# Designing a minibinder for ComE operon protein 1

The target, ComE operon protein 1 from Eubacteriales (possibly a single domain of it): MPGSDPSEDLSSSPEESPKININTATKEDLLTLKGINISLAKKIIAYRESEGPFEKIEDLMNVYGIDERIFNRIKDDICV

The starting binder, 67 residues long: PPLYDYGVSDEDFIEAFRIVMDYRRRYRFKRLSAGERAAIRREVRRRIRPILGDAEAAIEDLLAILA

The site is mostly helical. The target's small Ala46 lies among Lys42, Lys43 and Tyr47, with Lys27 toward one end and Glu49, Ser50 and Glu51 toward the other. The binder's first helix runs along this surface, its opening loop reaches target Leu31 and Ile38, and its third helix meets target Ser39, Lys43 and Tyr64.

All structures and outcomes here are computed rather than measured, and real binding may differ. Each design is made from, and compared with, the best so far, called the reference.

## 1. F13E + I65W

Is the F13E + I65W design predicted to retain less affinity than the reference? Yes, far less. In the starting binder, Phe13 lies against target Lys42, Lys43 and Ala46, and Ile65 against target Tyr64. The mutant cannot be placed reliably. Putting a charge on a largely hydrocarbon patch may be costly, though the bulky tryptophan could also contribute.

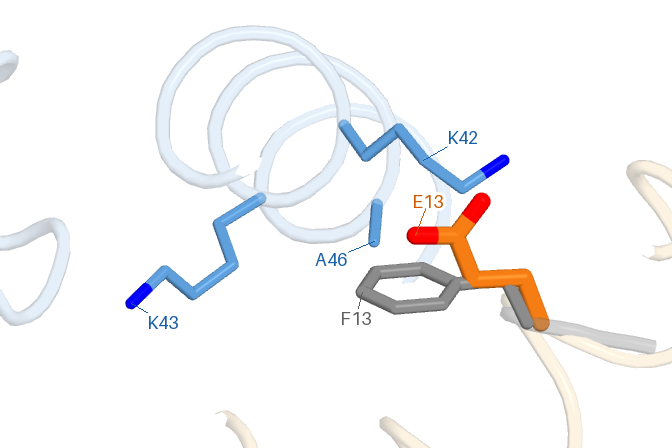
F13E overlaid on the reference pose, with the old side chain gray, the new one orange, and target Lys42, Lys43 and Ala46 blue. Dashes in these pictures mark polar contacts in a single prediction; a bond that most other predictions lack is treated as absent in the text.

## 2. Y4H + D5S

Is the expected effect of Y4H + D5S on affinity positive, negative, or null? Negative. In the binder's loop, His4 only grazes target Leu31 and Ile38, where tyrosine rests firmly. Ser5 loses aspartate's salt bridge to target Lys27 and just brushes Ile38. Either loss could explain the decline.

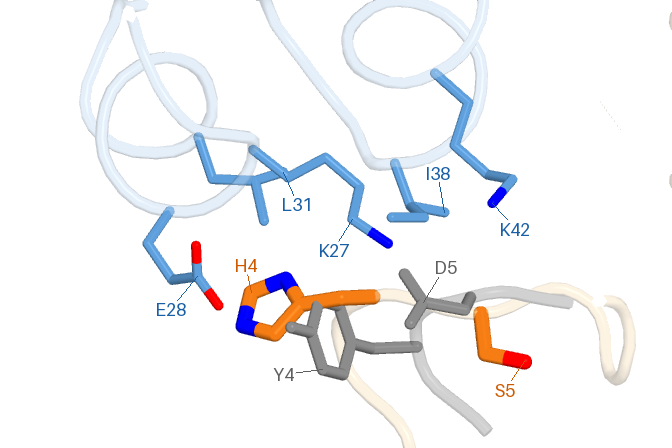
Y4H + D5S near target Lys27, Leu31 and Ile38.

## 3. F17M + R18S

Is the F17M + R18S design a weaker or stronger partner for the target? Much weaker, by prediction. In the binder's first helix, Met17 keeps target Ala46 and Tyr47 but trades Ser50 for Lys43. Ser18 loses arginine's hydrogen bond to the backbone of target Glu49, and binder Asp61 loses its bond to target Ser39. Smaller side chains may seat the helix less well.

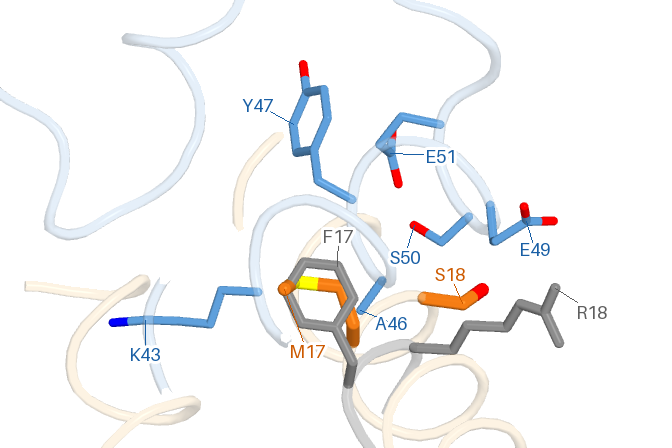
F17M + R18S beside target Ala46, Tyr47, Glu49 and Ser50.

## 4. F13W

What is F13W expected to do to binding? It should impair it severely. No dependable arrangement of the complex emerges. Since this mutation stands alone, it suggests that tryptophan's double ring fits poorly in the space phenylalanine occupies against target Lys42, Lys43 and Ala46.

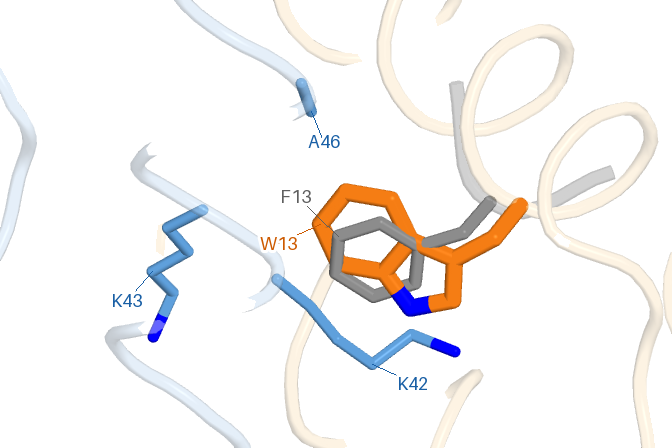
F13W with target Lys42, Lys43 and Ala46.

## 5. D10Y + M21P

Should the D10Y + M21P design bind worse than the reference? Yes, it is predicted to bind far worse. In the reference, Asp10 forms salt bridges with target Lys27 and Lys42, while Met21 skims target Glu51. The mutant's placement is uncertain. Tyrosine removes the charge and proline tends to break a helix, so either could be responsible.

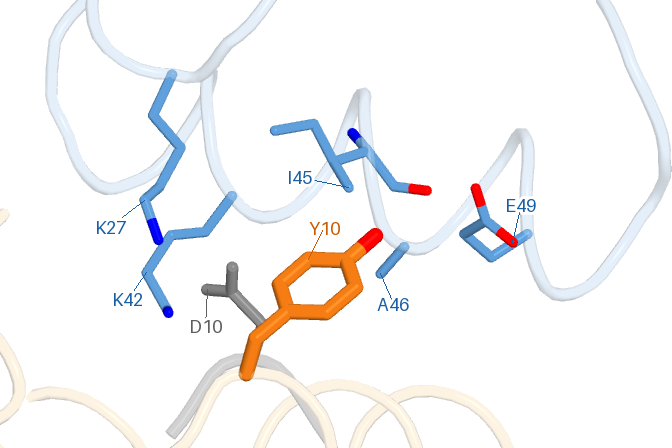
D10Y overlaid on the reference pose, near target Lys27, Lys42 and Ile45.

## 6. F13E + R25K

Does F13E + R25K damage modelled binding? It does, badly. The binder has no trustworthy position on the target. Lysine preserves the charge that binder Arg25 offers target Glu51, so replacing the ring at position 13 seems the likelier cause.

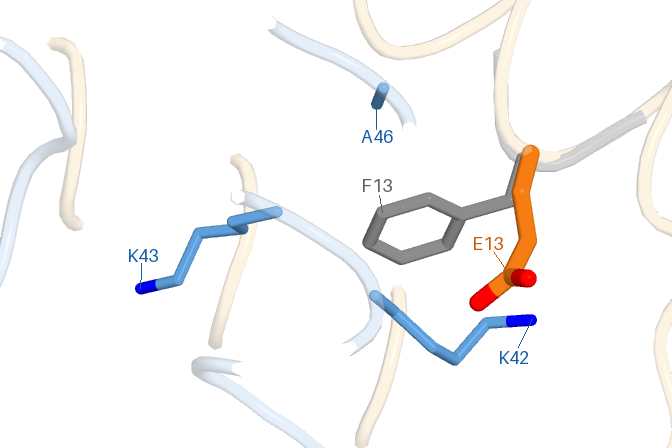
F13E superimposed on the reference pose, with target Lys42, Lys43 and Ala46.

## 7. D5E + F13D

Does the D5E + F13D design retain less computed affinity than the reference? Yes, much less. Its contacts cannot be read with confidence. Binder Glu5 remains acidic, as suits target Lys27, which points suspicion at Asp13. Target Lys42 and Lys43 might seem to invite an acid, but their hydrocarbon stems may be better served by a ring.

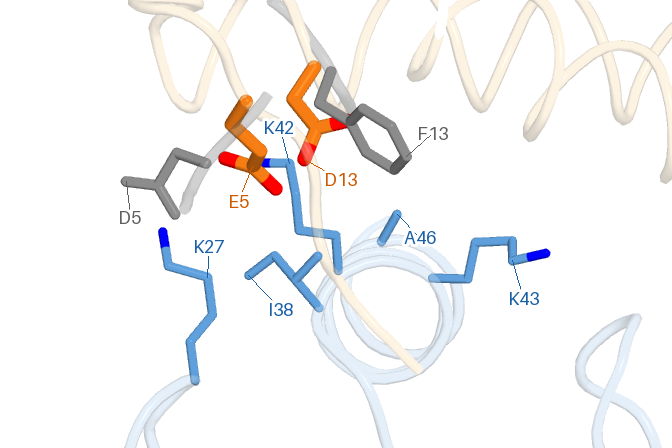
D5E + F13D overlaid on the reference pose, near target Lys27, Lys42, Lys43 and Ala46.

## 8. F13Y

Is the predicted effect of F13Y on affinity positive, negative, or null? Positive. Binder Tyr13 stays against target Lys42 and Ala46, while contact with target Lys43 passes to binder Ile65. Tyrosine keeps the single ring and adds a hydroxyl that may suit the polar surroundings, though no new hydrogen bond appears. This design becomes the reference.

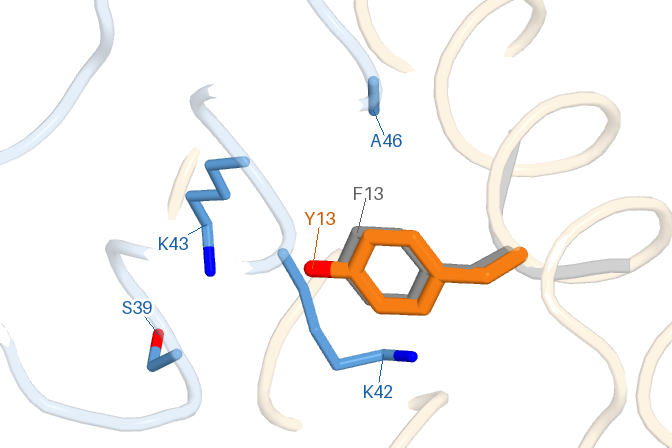
F13Y among target Ser39, Lys42, Lys43 and Ala46.

## 9. R25K + A57E

Is the R25K + A57E design a weaker or stronger partner? Stronger, the prediction suggests. Binder Lys25 keeps the salt bridge to target Glu51, and position 57, in the third helix, has no lasting target contact before or after. In the binder's loop, Leu3 gains target Glu28 and Asp5 gains target Lys42, while Tyr4 leaves target Ile38. These shifts do not show which mutation helps. Both are carried forward.

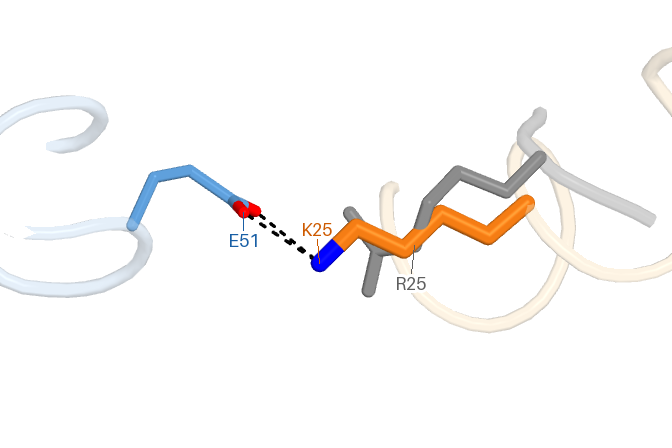
R25K beside target Glu51.

## 10. Y13E + I65F

What does Y13E + I65F do to predicted binding? It greatly impairs it. The reference sets Tyr13 against target Lys42 and Ala46, and Ile65 against target Lys43 and Tyr64, but the mutant finds no convincing placement. This echoes the earlier acids at binder position 13, although Phe65 may share the blame.

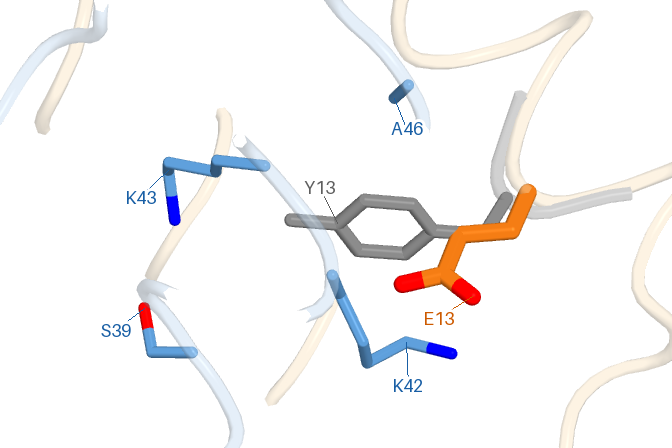
Y13E overlaid on the reference pose, with target Lys42, Lys43 and Ala46.

## 11. Y6L + R18Y

Should we expect the Y6L + R18Y design to bind worse than the reference? Yes, far worse. Binder Leu6 keeps target Lys42 and adds Ile38. Tyr18 still meets target Ser50 but lacks arginine's hydrogen bond to the Glu49 backbone. Other contacts rearrange: binder Phe17 leaves target Ser50, for instance, while the backbone of binder Val8 bonds to target Lys42. The gains apparently fail to offset the losses.

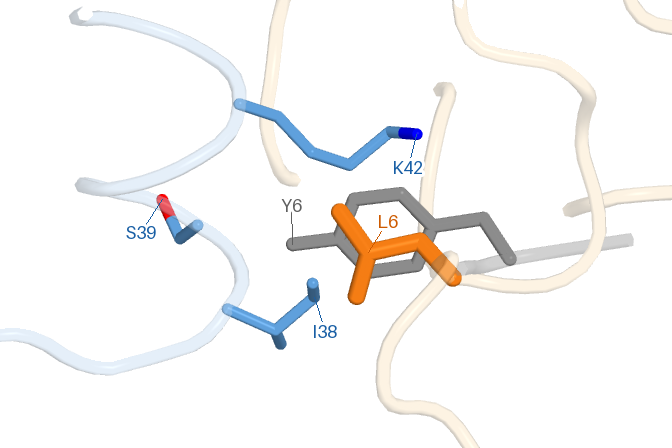
Y6L near target Ile38, Ser39 and Lys42.

## 12. P50E + A64P

Does P50E + A64P damage binding? It doesn't; predicted binding improves. Binder Pro64 rests against target Tyr64, replacing alanine's backbone hydrogen bond, and binder Leu3 leaves target Glu28. Proline rings often sit well on aromatic faces, which may explain the gain. However, Glu50, in the binder's second helix and without steady target contact, could help indirectly. Both mutations join the reference.

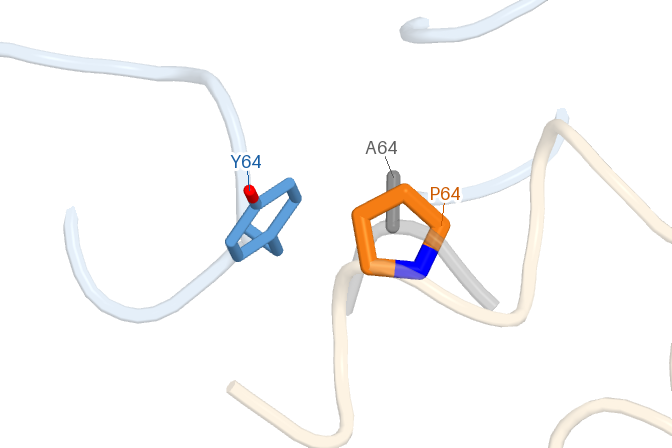
The binder's A64P beside target Tyr64.

## 13. F17L + R18M

Is the F17L + R18M design expected to retain less affinity? Yes, far less. In the reference, Phe17 covers target Ala46, Tyr47 and Ser50, and Arg18 also leans on that serine. The mutant has no reliable bound position, perhaps through loss of the flat ring, the positive charge, or both.

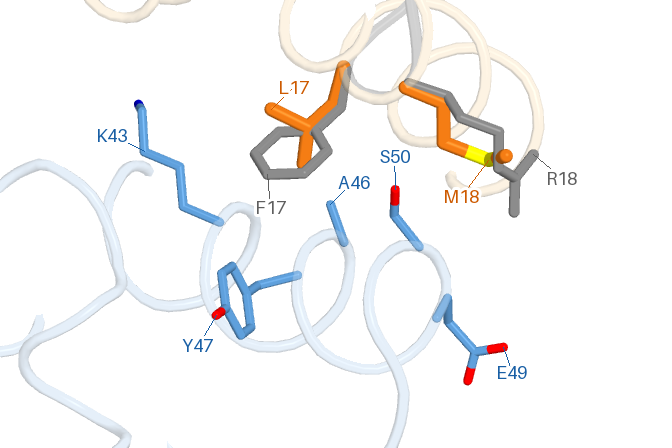
F17L + R18M overlaid on the reference pose, near target Ala46, Tyr47 and Ser50.

## 14. D10W

Is the computed effect of D10W on affinity positive, negative, or null? Strongly negative. Binder Trp10 spreads over target Lys42, Ile45, Ala46 and Glu49, hydrogen bonding to the last. Yet aspartate's salt bridges to target Lys27 and Lys42 vanish, binder Asp5 loses its own bridge to Lys27, and binder Tyr13 leaves Ala46. Charge pairing here seems worth more than added surface.

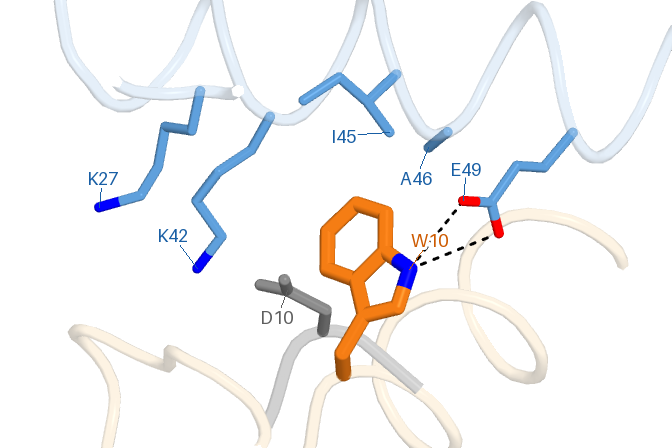
D10W among target Lys27, Lys42, Ile45, Ala46 and Glu49.

## 15. F17W + K25N

Is the F17W + K25N design a weaker or stronger partner? Apparently neither, as modelled. Binder Trp17 keeps phenylalanine's contacts with target Ala46, Tyr47 and Ser50, while Asn25 gives up the bridge to target Glu51. Binder Tyr13 and Arg18 gain hydrogen bonds to target Lys43 and Ser50 respectively, though some packing is lost elsewhere. Gains and losses may cancel, and the reference stays.

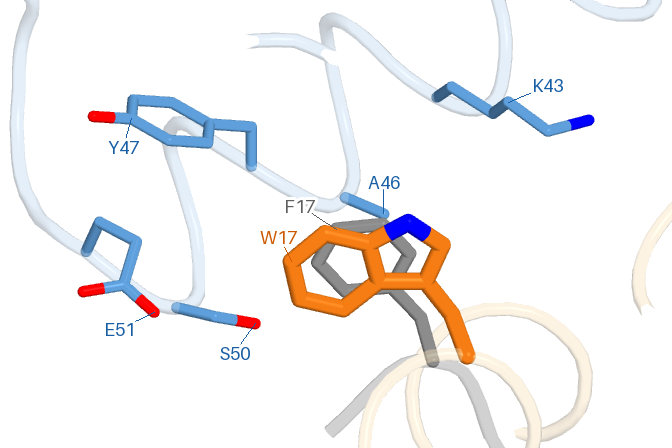
F17W beside target Ala46, Tyr47 and Ser50.

## 16. R18E + I65L

What should R18E + I65L do to binding? It is predicted to impair it sharply. Binder Glu18 still meets target Ser50, and Leu65 still meets target Lys43 and Tyr64, so the contacts offer no explanation. Repulsion between the new acid and target Glu49 and Glu51 is one possibility.

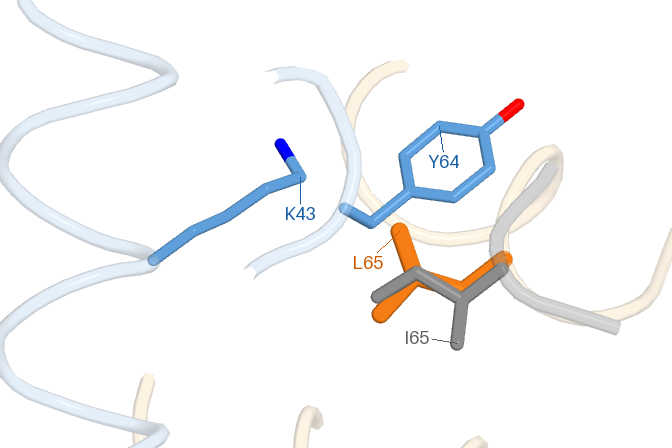
I65L with target Lys43 and Tyr64.

## 17. Y13R + I65V

Should the Y13R + I65V design bind worse than the reference? Yes, much worse according to the prediction. No credible complex forms in the model. Arginine at binder position 13 replaces the ring with a positive charge that target Lys42 and Lys43 may repel, while the shorter Val65 may cover target Tyr64 less well.

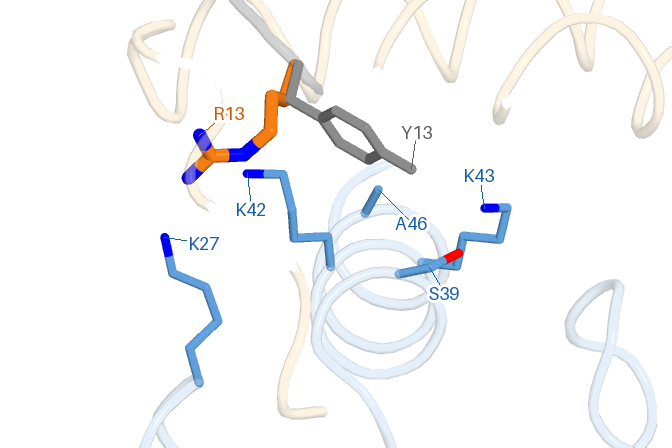
Y13R overlaid on the reference pose, near target Lys42, Lys43 and Ala46.

## 18. V8L

Does V8L damage computed binding? It does; binding is expected to suffer. Val8, in the binder's loop, only brushes target Lys42, and leucine makes no lasting contact. Binder Asp10, however, loses its salt bridge to that lysine, suggesting that the larger side chain disturbs its neighbours.

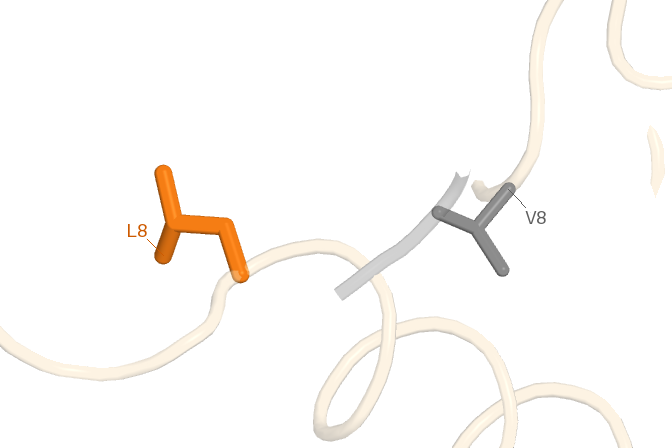
V8L with the old binder laid onto the new pose and no target residue near enough to draw.

## 19. D5F + D10Y

Is the D5F + D10Y design predicted to retain less affinity? Yes, far less. Binder Phe5 lies against target Lys42 and Ile45, and Tyr10 meets target Ile45 and hydrogen bonds to Glu49. The aspartates' salt bridges to the target lysines are gone, and aromatic contact again seems a poor substitute.

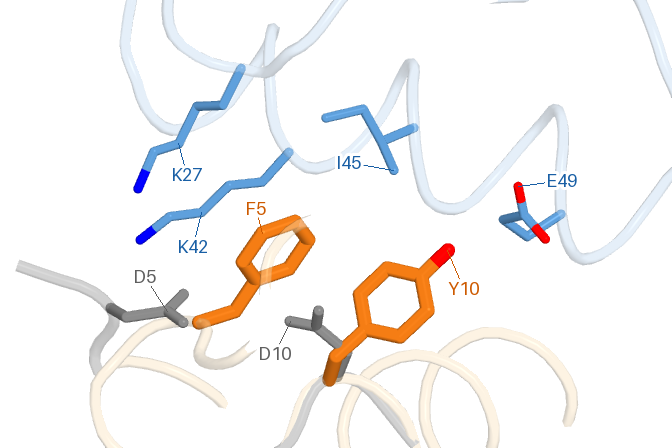
D5F + D10Y with the old binder laid onto the new pose, near target Lys27, Lys42, Ile45 and Glu49.

## What the target wants

The best binder is design 12, which carries F13Y + R25K + P50E + A57E + A64P. Its interface is confidently modelled, and it is predicted to bind far better than the start.

Its sequence: PPLYDYGVSDEDYIEAFRIVMDYRKRYRFKRLSAGERAAIRREVRRRIREILGDAEEAIEDLLPILA

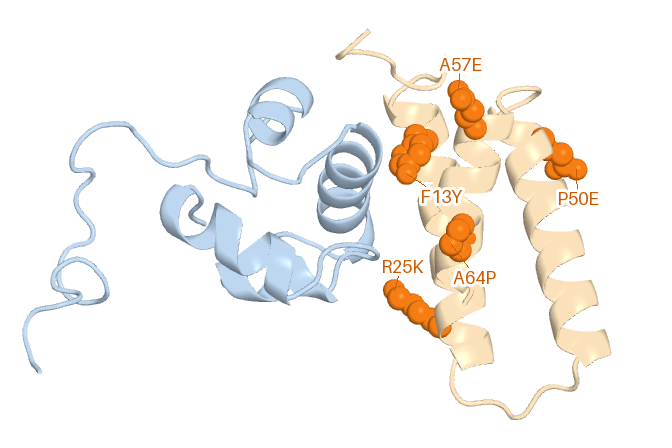
The final complex, with the target pale blue, the binder pale orange and the mutated side chains as orange spheres.

The predictions favor an aromatic centre flanked by complementary charges. Binder position 13 does best with a single ring against target Lys42 and Ala46, tyrosine ahead of phenylalanine. Position 17 suits an aromatic over target Ala46, Tyr47 and Ser50, with tryptophan tolerated in the one pairing tried.

On one flank, the predictions favor binder Asp5 and Asp10 facing target Lys27 and Lys42, with valine kept at position 8. On the other, they favor binder Arg18 near target Glu49 and Ser50, while the bridge from Lys25 to target Glu51 may be dispensable. In the third helix, the best design sets Asp61 against target Ser39 and Lys43, and Pro64 and Ile65 against target Tyr64, though none of these is tested alone.

The predictions argue against tryptophan at binder position 13 and, on the evidence of paired mutations, against a charge there, a nonaromatic residue at 17 or the loss of Arg18. They also disfavor trading the aspartates at 5 and 10 for large rings, even when those rings find new contacts.